The target is a PqqA binding protein from Pseudomonadota, possibly a single domain of it. The site spans a strand, the loop and helix that follow it, and neighbouring helices and loops. The binder is a nanobody.

Target sequence: MIDMSQKPIVNRHVRLQWEPSQSSYVLLYPEGMVKLNVSASEILRECNGEHTVADICHTLQSRYPEAGSLHQDVCDFFSGAGDKGWTDFV

Starting nanobody: QVQLQESGGGLVQPGGSLRLSCAASGFTLRSYELSWVRQAPGEGREWVSSIDGILALKYYADSVKGRFTIARDNVKNTLYLLMDSLKSDDTAVYYCARNKYTVEDTSWGQGTQVTVSS

This is the structural model for those sequences.
């Protein structure tokens, strides 16, 4: 279970990068890369180890006011991202 | 098992309207990115419209802006494409697709034919 006060960070062996030829963000890791959809990109761009999960939800709700409540969806994202080795918590 | 089933295609005259449906089973739509993609005969697949799962943003290809509307109904677990002012260039098989976080995890439906001819 993800605690809203935790501070997610993109893992050090993974790099979030804008790819102009794909018009999307990608995650680069030593063995390859994956293309991200918009939701995953927007969440991971906030994962610098300095923002809590709650802060990230607030930032995204301010940026996308039509999104509604994001808490459960963002928590579910971090559970999946952790399982994939994309993120950790400080 | 995840399934996406498109329906609502058919033959229509130019200027006409259709509503496509994509019924989902084996998952709930709410947190997935959902897309309509079309393929005309002899062509590659062309992205038409998406609705973002978490952020709920709607996106349209320039060729369909102002004419097509994407919508989802989380209660019926169904994605829609409302198509107005149809043109012959809109003739294609229309597929719905979903992904959660990455394009590599995309699941596709079987497609529904839309034919716009006079």
């Amino acid at each position: 279970m993800i605690d809203m006060s935790q501070k997610p960070i993109v893992n050090r062996h993974v790099r979030l990068q804008w790819e102009p030829s794909q018009s999307s963000y990608v995650l680069l890791y030593p063995e390859g890369m994956v293309k991200l959809n918009v939701s995953a990109s927007e969440i991971l761009r906030e994962c610098n180890g300095e923002h809590t999960v709650a802060d990230i939800c607030h930032t995204l709700q301010s940026r996308y006011p039509e999104a509604g409540s994001l808490h459960q969806d963002v928590c579910d994202f971090f559970s999946g991202a952790g399982d994939k080795g994309w993120t950790d918590f400080v | 098992q995840v399934q996406l089933q498109e329906s609502g295609g058919g033959l229509v005259q130019p200027g006409g309207s259709l509503r496509l449906s994509c019924a989902a089973s084996g998952f709930t739509l709410r947190s997935y990115e959902l897309s309509w993609v079309r393929q005309a005969p002899g062509e590659g697949r062309e992205w038409v419209s998406s609705i973002d799962g978490i952020l709920a943003l709607k996106y349209y290809a320039d060729s369909v802006k102002g004419r097509f509307t994407i919508a989802r109904d989380n209660v019926k677990n169904t994605l829609y494409l409302l198509m107005d002012s149809l043109k012959s260039d809109d003739t294609a098989v229309y597929y719905c697709a979903r992904n959660k976080y990455t394009v590599e995890d995309t699941s596709w439906g079987q497609g529904t034919q839309v034919t716009v001819s006079s």

None of these nanobodies has been made or assayed, so every structure and every effect on binding is a prediction. Numbering is sequential along each chain rather than by an antibody scheme.

At the start, the binder's CDR3 runs along target residues V34 to N37, its CDR2 lies against target S39, E42, Y64 and D73, and its CDR1 reaches target N37 and D73. Each round mutates the best design so far, and only improvements are carried forward.

## Round 1: Positions 55 and 101

What happens with L to N at position 55 and Y to W at position 101? The pair is predicted to be deleterious.

Binder L55 rests against target E42 and Y64, while binder Y101 sits among target A40, F77 and W86. The mutant cannot be placed reliably, so lost hydrophobic contact and crowding by the larger ring are only possible explanations.

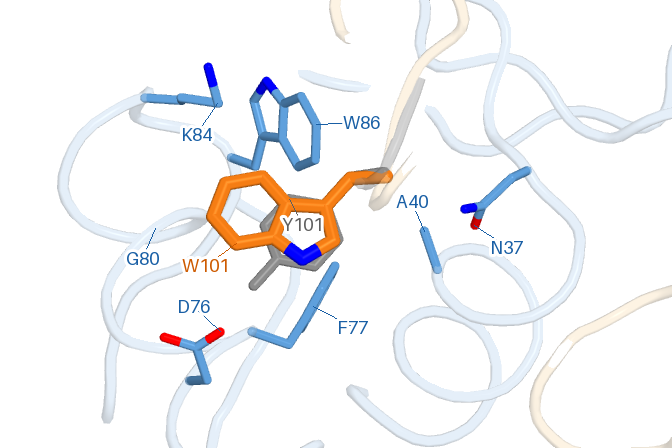
Y to W at position 101, with the old side chain gray, the new one orange, and target residues including A40, F77 and W86 blue. Here and below, any dashes link polar atoms that lie close in one sampled model; the text goes by what most predictions agree on, which may be fewer bonds.

## Round 2: Two acidic residues

How about D to M at position 52 with E to F at position 104? This variant is inferior by the score.

Binder D52 hydrogen-bonds to target S39, and binder E104 to the backbone of target K35. Hydrophobic replacements would probably forfeit those bonds, though no dependable model of the complex shows it.

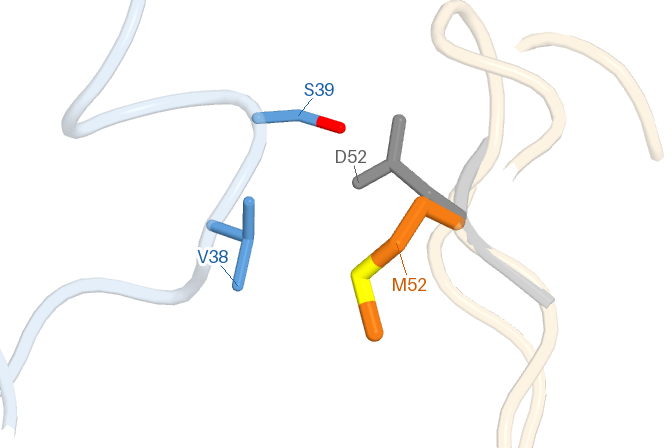
D to M at position 52, beside target V38 and S39.

## Round 3: A ring in CDR2

What does L to Y at position 55 do alone? It is expected to enhance affinity greatly, giving a new best design so far.

The leucine touches only target E42 and Y64. Tyrosine keeps these, extends to target V38, S39 and L70, and hydrogen-bonds to the S39 backbone. Nearby, binder G53 gains a backbone bond to S39 as binder D52 loses part of its hold there. The broad ring seems to fill space that leucine leaves empty.

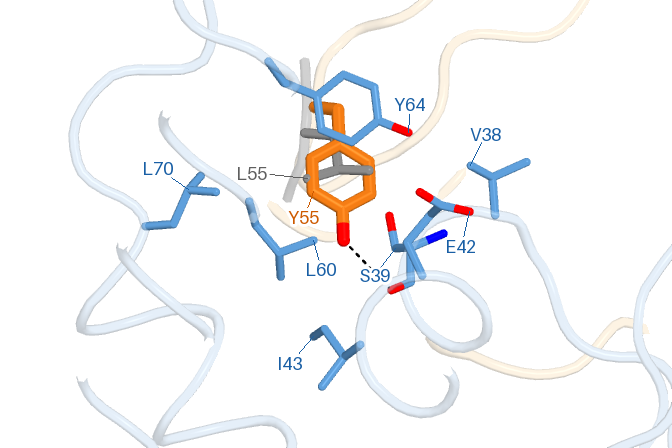
L to Y at position 55, among target V38, S39, E42, Y64 and L70.

## Round 4: Positions 54 and 105

Where does I to M at position 54 lead, together with D to L at position 105? The combination is expected to reduce affinity.

Methionine reaches target I43 but loses the isoleucine's backbone bond to target S39. Binder D105 only grazes target K84, and leucine finds no lasting partner. Elsewhere, binder G53 and N99 lose hydrogen bonds while R30 gains one. Either mutation could be responsible.

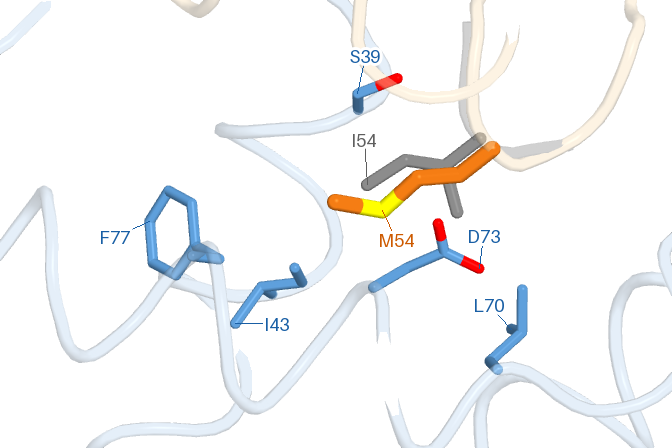
I to M at position 54, near target S39, I43 and D73.

## Round 5: Valine in CDR2

And Y to V at position 55? It is predicted to be strongly deleterious.

The tyrosine spans the target surface from V38 to L70, and with valine no trustworthy binding arrangement emerges. A short, branched side chain probably cannot reach across that patch.

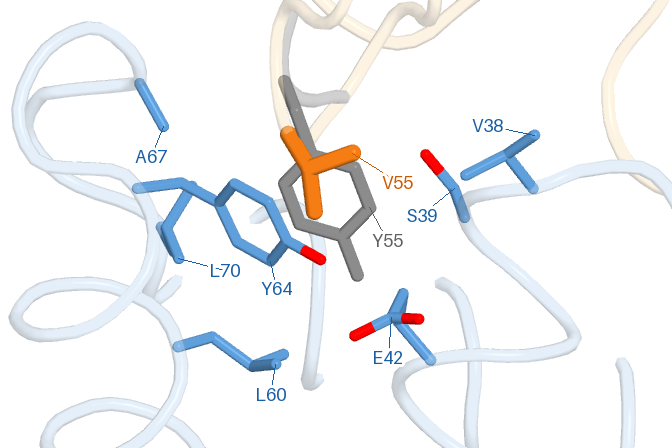
Y to V at position 55, facing target S39, E42, Y64 and L70.

## Round 6: Along the strand

What follows from T to Y at position 102 and V to S at position 103? The result is far inferior by the score.

Binder T102 nestles against target V34 and W86, and binder V103 pairs backbone to backbone with target K35. The mutant's placement is uncertain. Tyrosine may be too bulky, or serine, which favors an extended backbone less than valine does, may loosen the pairing.

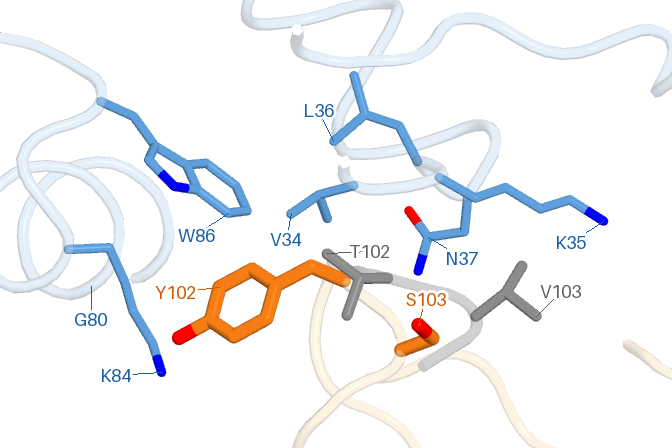
T to Y at position 102 and V to S at position 103, by target V34, K35 and W86.

## Round 7: Neighbours in CDR2

How does I to M at position 54 fare with Y to L at position 55? Together they are expected to reduce affinity sharply.

Methionine adds contact with target I43 and L70 but gives up the backbone bond to S39. Leucine retreats to target E42 and Y64. Since this undoes round 3, the missing ring is the likely main cause.

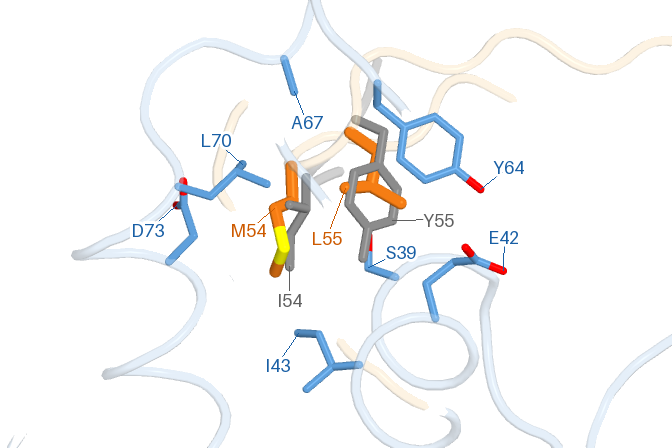
I to M at position 54 and Y to L at position 55, with target S39, E42, I43 and Y64.

## Round 8: Positions 54 and 104

What if I to M at position 54 comes with E to T at position 104? This pairing is predicted to be deleterious.

Here methionine retains the backbone bond to target S39 and adds I43. Binder E104 lies against target V34 and bonds to the K35 backbone, whereas the shorter threonine hardly reaches either. That loss is a plausible cause, though it is not tested alone.

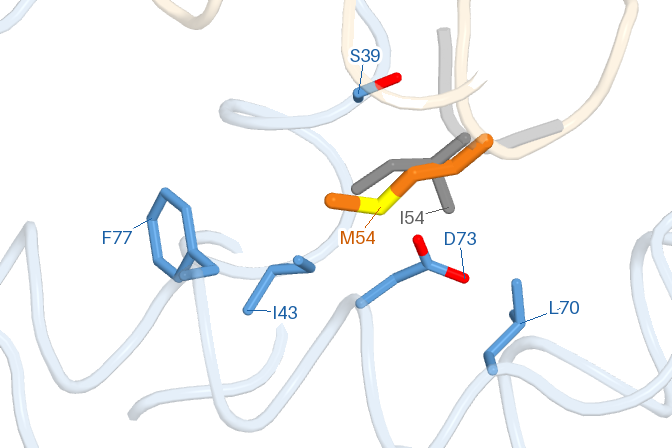
I to M at position 54, alongside target S39, I43 and D73.

## Round 9: Two hydroxyl groups

What comes of Y to F at position 55 and T to V at position 102? The variant is superior by the score, and both mutations are carried forward.

Phenylalanine gives up target V38 and the bond to the S39 backbone, but adds target L60. Binder D52 regains its own bond to that backbone, while binder G53 loses its bond to S39. Valine touches target V34 and W86 as threonine does, and may suit these nonpolar neighbours better. The credit cannot be divided.

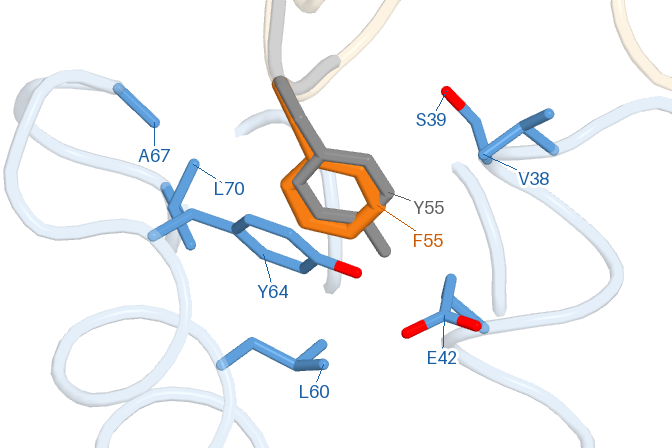
Y to F at position 55, amid target S39, E42, L60, Y64 and L70.

## Round 10: Position 54 alone

What does I to M at position 54 do by itself? It is predicted to be neutral, so isoleucine stays.

Methionine preserves the contacts with target S39 and D73 and adds I43, and binder R30 gains a bond to the backbone of target A67. Extra contacts need not bring a benefit. The result suggests that the partner mutations account for rounds 4 and 8, although the surrounding design has since changed.

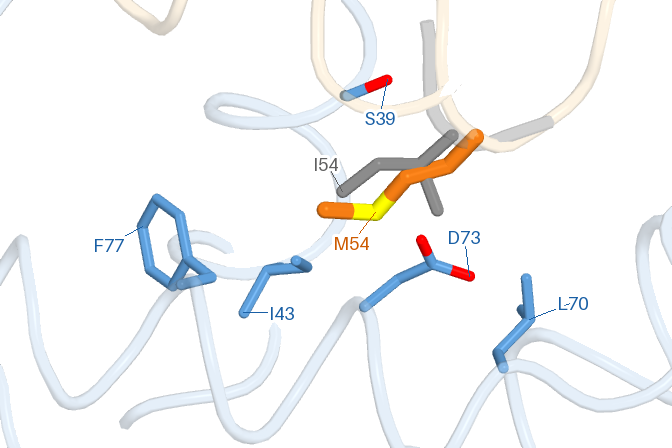
I to M at position 54, with target S39, I43, L70 and D73.

## Round 11: Positions 53 and 54

What about G to S at position 53 plus I to V at position 54? Affinity is expected to stay about the same.

Glycine scarcely meets target S39, whereas serine hydrogen-bonds to it, and valine keeps the isoleucine's contacts. Binder E33 gains a bond to the target backbone as binder D52 loses one, so the changes may cancel. Neither mutation is kept.

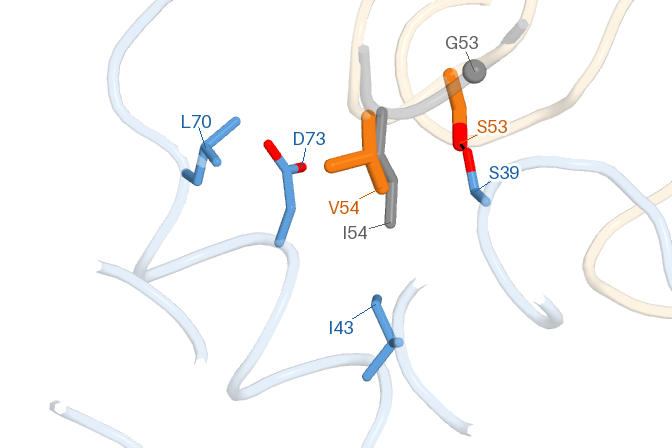
G to S at position 53 and I to V at position 54, near target S39 and D73.

## Round 12: Positions 33 and 57

How does the design respond to E to Y at position 33 and L to A at position 57? The pair is predicted to be beneficial and joins the best design so far.

The glutamate touches target N37, while tyrosine covers V38 as well. Alanine, though smaller than leucine, still meets target Y64. Binder D52 shifts its packing from target V38 to S39, and binder I54 lets go of S39. The ring's wider coverage may explain the gain, but neither mutation is isolated.

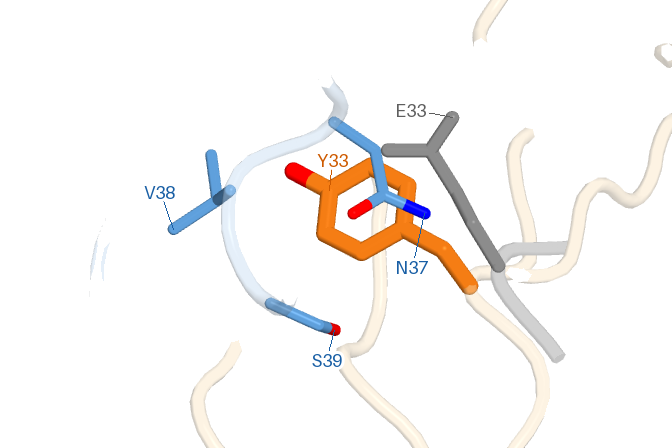
E to Y at position 33, against target N37, V38 and S39.

## Round 13: A charge in CDR1

What is the effect of R to Q at position 30? The variant is about level by the score, and arginine remains.

Binder R30 forms a salt bridge with target D73, and glutamine makes no persistent contact. The bridge apparently adds little, perhaps because pairing the charges only just repays the cost of removing their water.

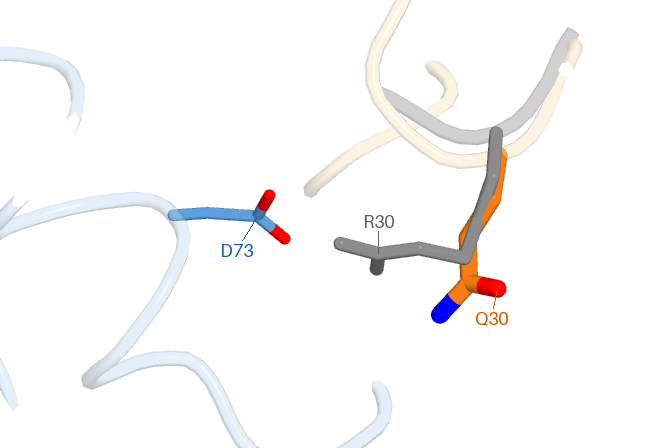
R to Q at position 30, opposite target D73.

## Round 14: Position 55 again

In this newer design, what does F to V at position 55 do? It is expected to reduce affinity greatly.

Phenylalanine contacts target S39, E42, L60, Y64 and L70, and valine retains only Y64. As in round 5, this largely hydrophobic patch appears to need a side chain with reach and breadth.

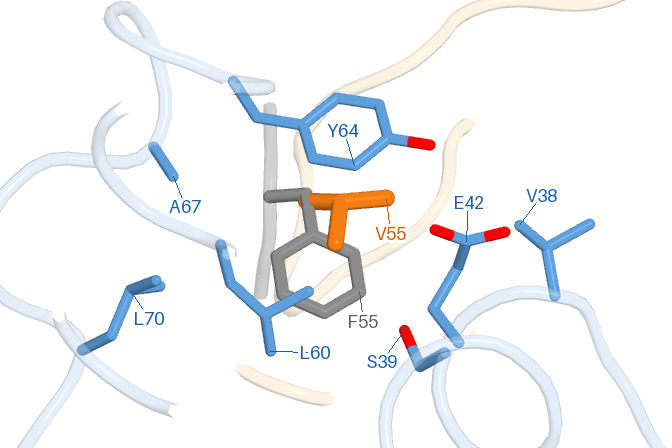
F to V at position 55, among target E42, L60, Y64 and L70.

## Round 15: Position 101 alone

And Y to N at position 101? It is predicted to be highly deleterious.

Asparagine keeps the backbone pairing with target N37 and still touches A40, F77 and W86, so the list of partners does not explain the drop. Presumably a small polar amide buries that hydrophobic surface much less well than a ring does.

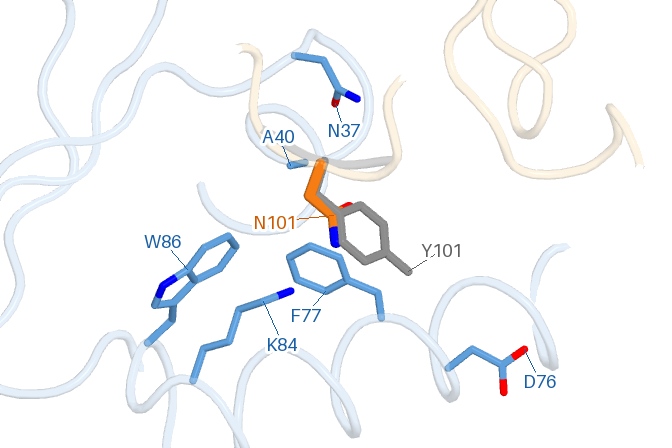
Y to N at position 101, beside target N37, A40, F77 and W86.

## Round 16: Neighbours in CDR3

What results from N to T at position 99 and K to Q at position 100? This design is markedly inferior by the score.

Binder N99 bonds to target N37 through its side chain, while threonine does so through its backbone. Position 100 keeps its backbone bond to N37. Further along, binder E104 loses target V34 and K35, hinting that CDR3 shifts, though either mutation could cause that.

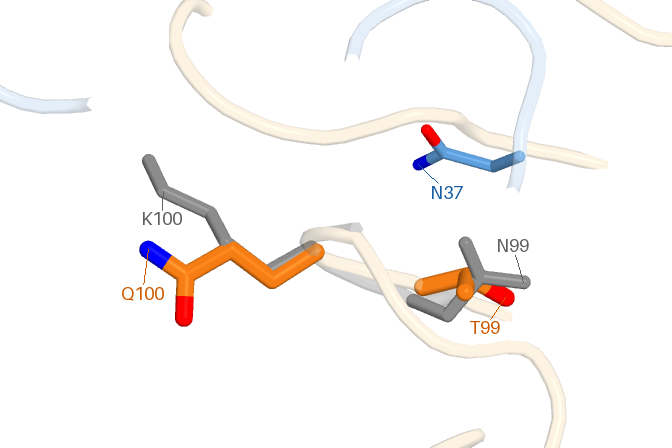
N to T at position 99 and K to Q at position 100, around target N37.

## Round 17: Positions 33 and 52

How do Y to L at position 33 and D to K at position 52 fare? They are expected to reduce affinity substantially.

Binder Y33 covers target N37 and V38, and binder D52 bonds to both the side chain and backbone of target S39. The mutant yields no reliable complex. Lysine's side chain cannot accept hydrogen bonds as aspartate's does, and losing the ring may add to the cost.

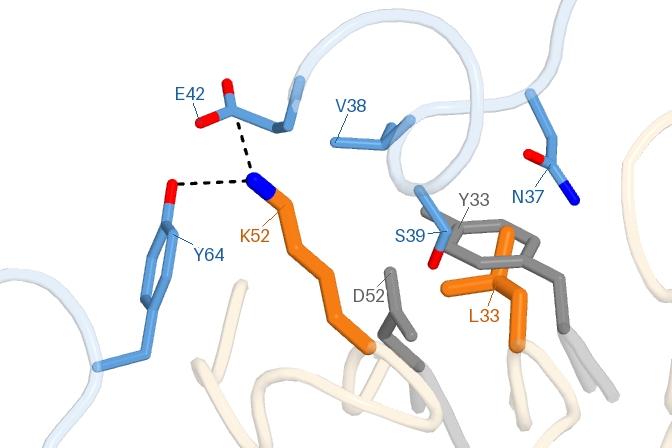
Y to L at position 33 and D to K at position 52, near target N37, V38 and S39.

## Round 18: Positions 55 and 100

What happens with F to Y at position 55 and K to L at position 100? The combination is predicted to be strongly deleterious.

Tyrosine keeps the phenylalanine's partners and adds a bond to the backbone of target S39, while leucine preserves the backbone bond to target N37. These contacts leave the result unexplained. Tyrosine's good showing in round 3 casts suspicion on leucine, but both may contribute.

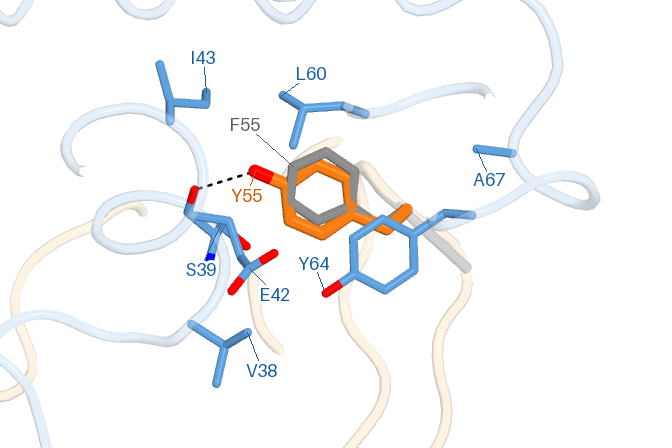
F to Y at position 55, with target S39, E42, L60 and Y64.

## Round 19: Position 100 alone

What does K to M at position 100 do? It is inferior by the score, so lysine stays.

Both residues bond to target N37 through the backbone, so the contacts offer no reason. Every replacement tried here removes a positive charge, which may matter to the loop's shape or to longer-range attraction.

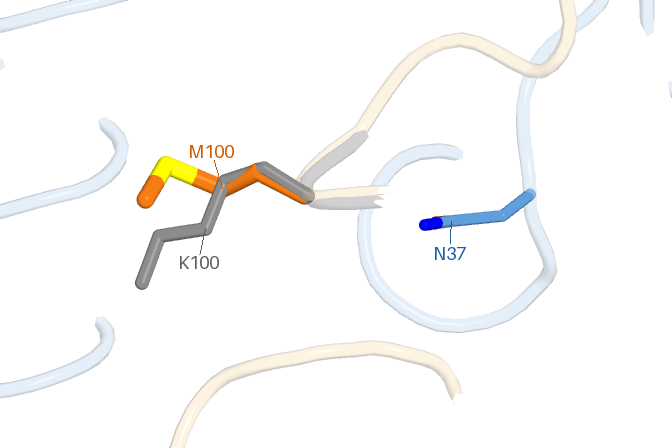
K to M at position 100, next to target N37.

## What the predictions favor

The best design overall comes from round 12. It is far superior to the start by the score, and its interface is modelled with confidence. It carries E to Y at position 33, L to F at position 55, L to A at position 57 and T to V at position 102.

Final nanobody: QVQLQESGGGLVQPGGSLRLSCAASGFTLRSYYLSWVRQAPGEGREWVSSIDGIFAAKYYADSVKGRFTIARDNVKNTLYLLMDSLKSDDTAVYYCARNKYVVEDTSWGQGTQVTVSS

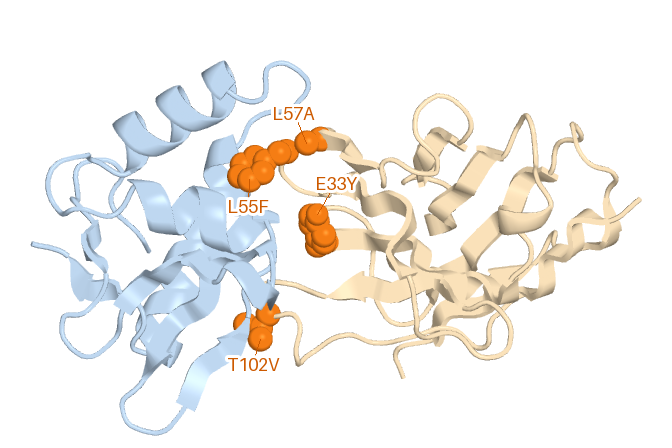
The whole final complex, with the target pale blue, the binder pale orange and the side chains that differ from the start as orange spheres.

The predictions favor two aromatic anchors on the binder: F55 against target L60, Y64 and L70, and Y101 against target A40, F77 and W86. Tyrosine also serves at 55, where leucine and valine fare much worse. Asparagine is a poor substitute at 101, and tryptophan appears only in a losing pair.

Around these anchors, the favored design pairs the backbones of binder 101 and 103 with target N37 and K35. It keeps polar side chains at binder D52, N99 and E104 for target S39, N37 and K35 respectively, along with lysine at 100. A ring at binder 33, alanine at 57 and valine at 102 belong to winning pairs, though none is tested alone.

Binder positions 30 and 54 appear tolerant of the changes tried. What the predictions discourage is shrinking either anchor, putting uncharged residues at 100, or making combinations that disturb the hydrogen bonds along target K35 to S39.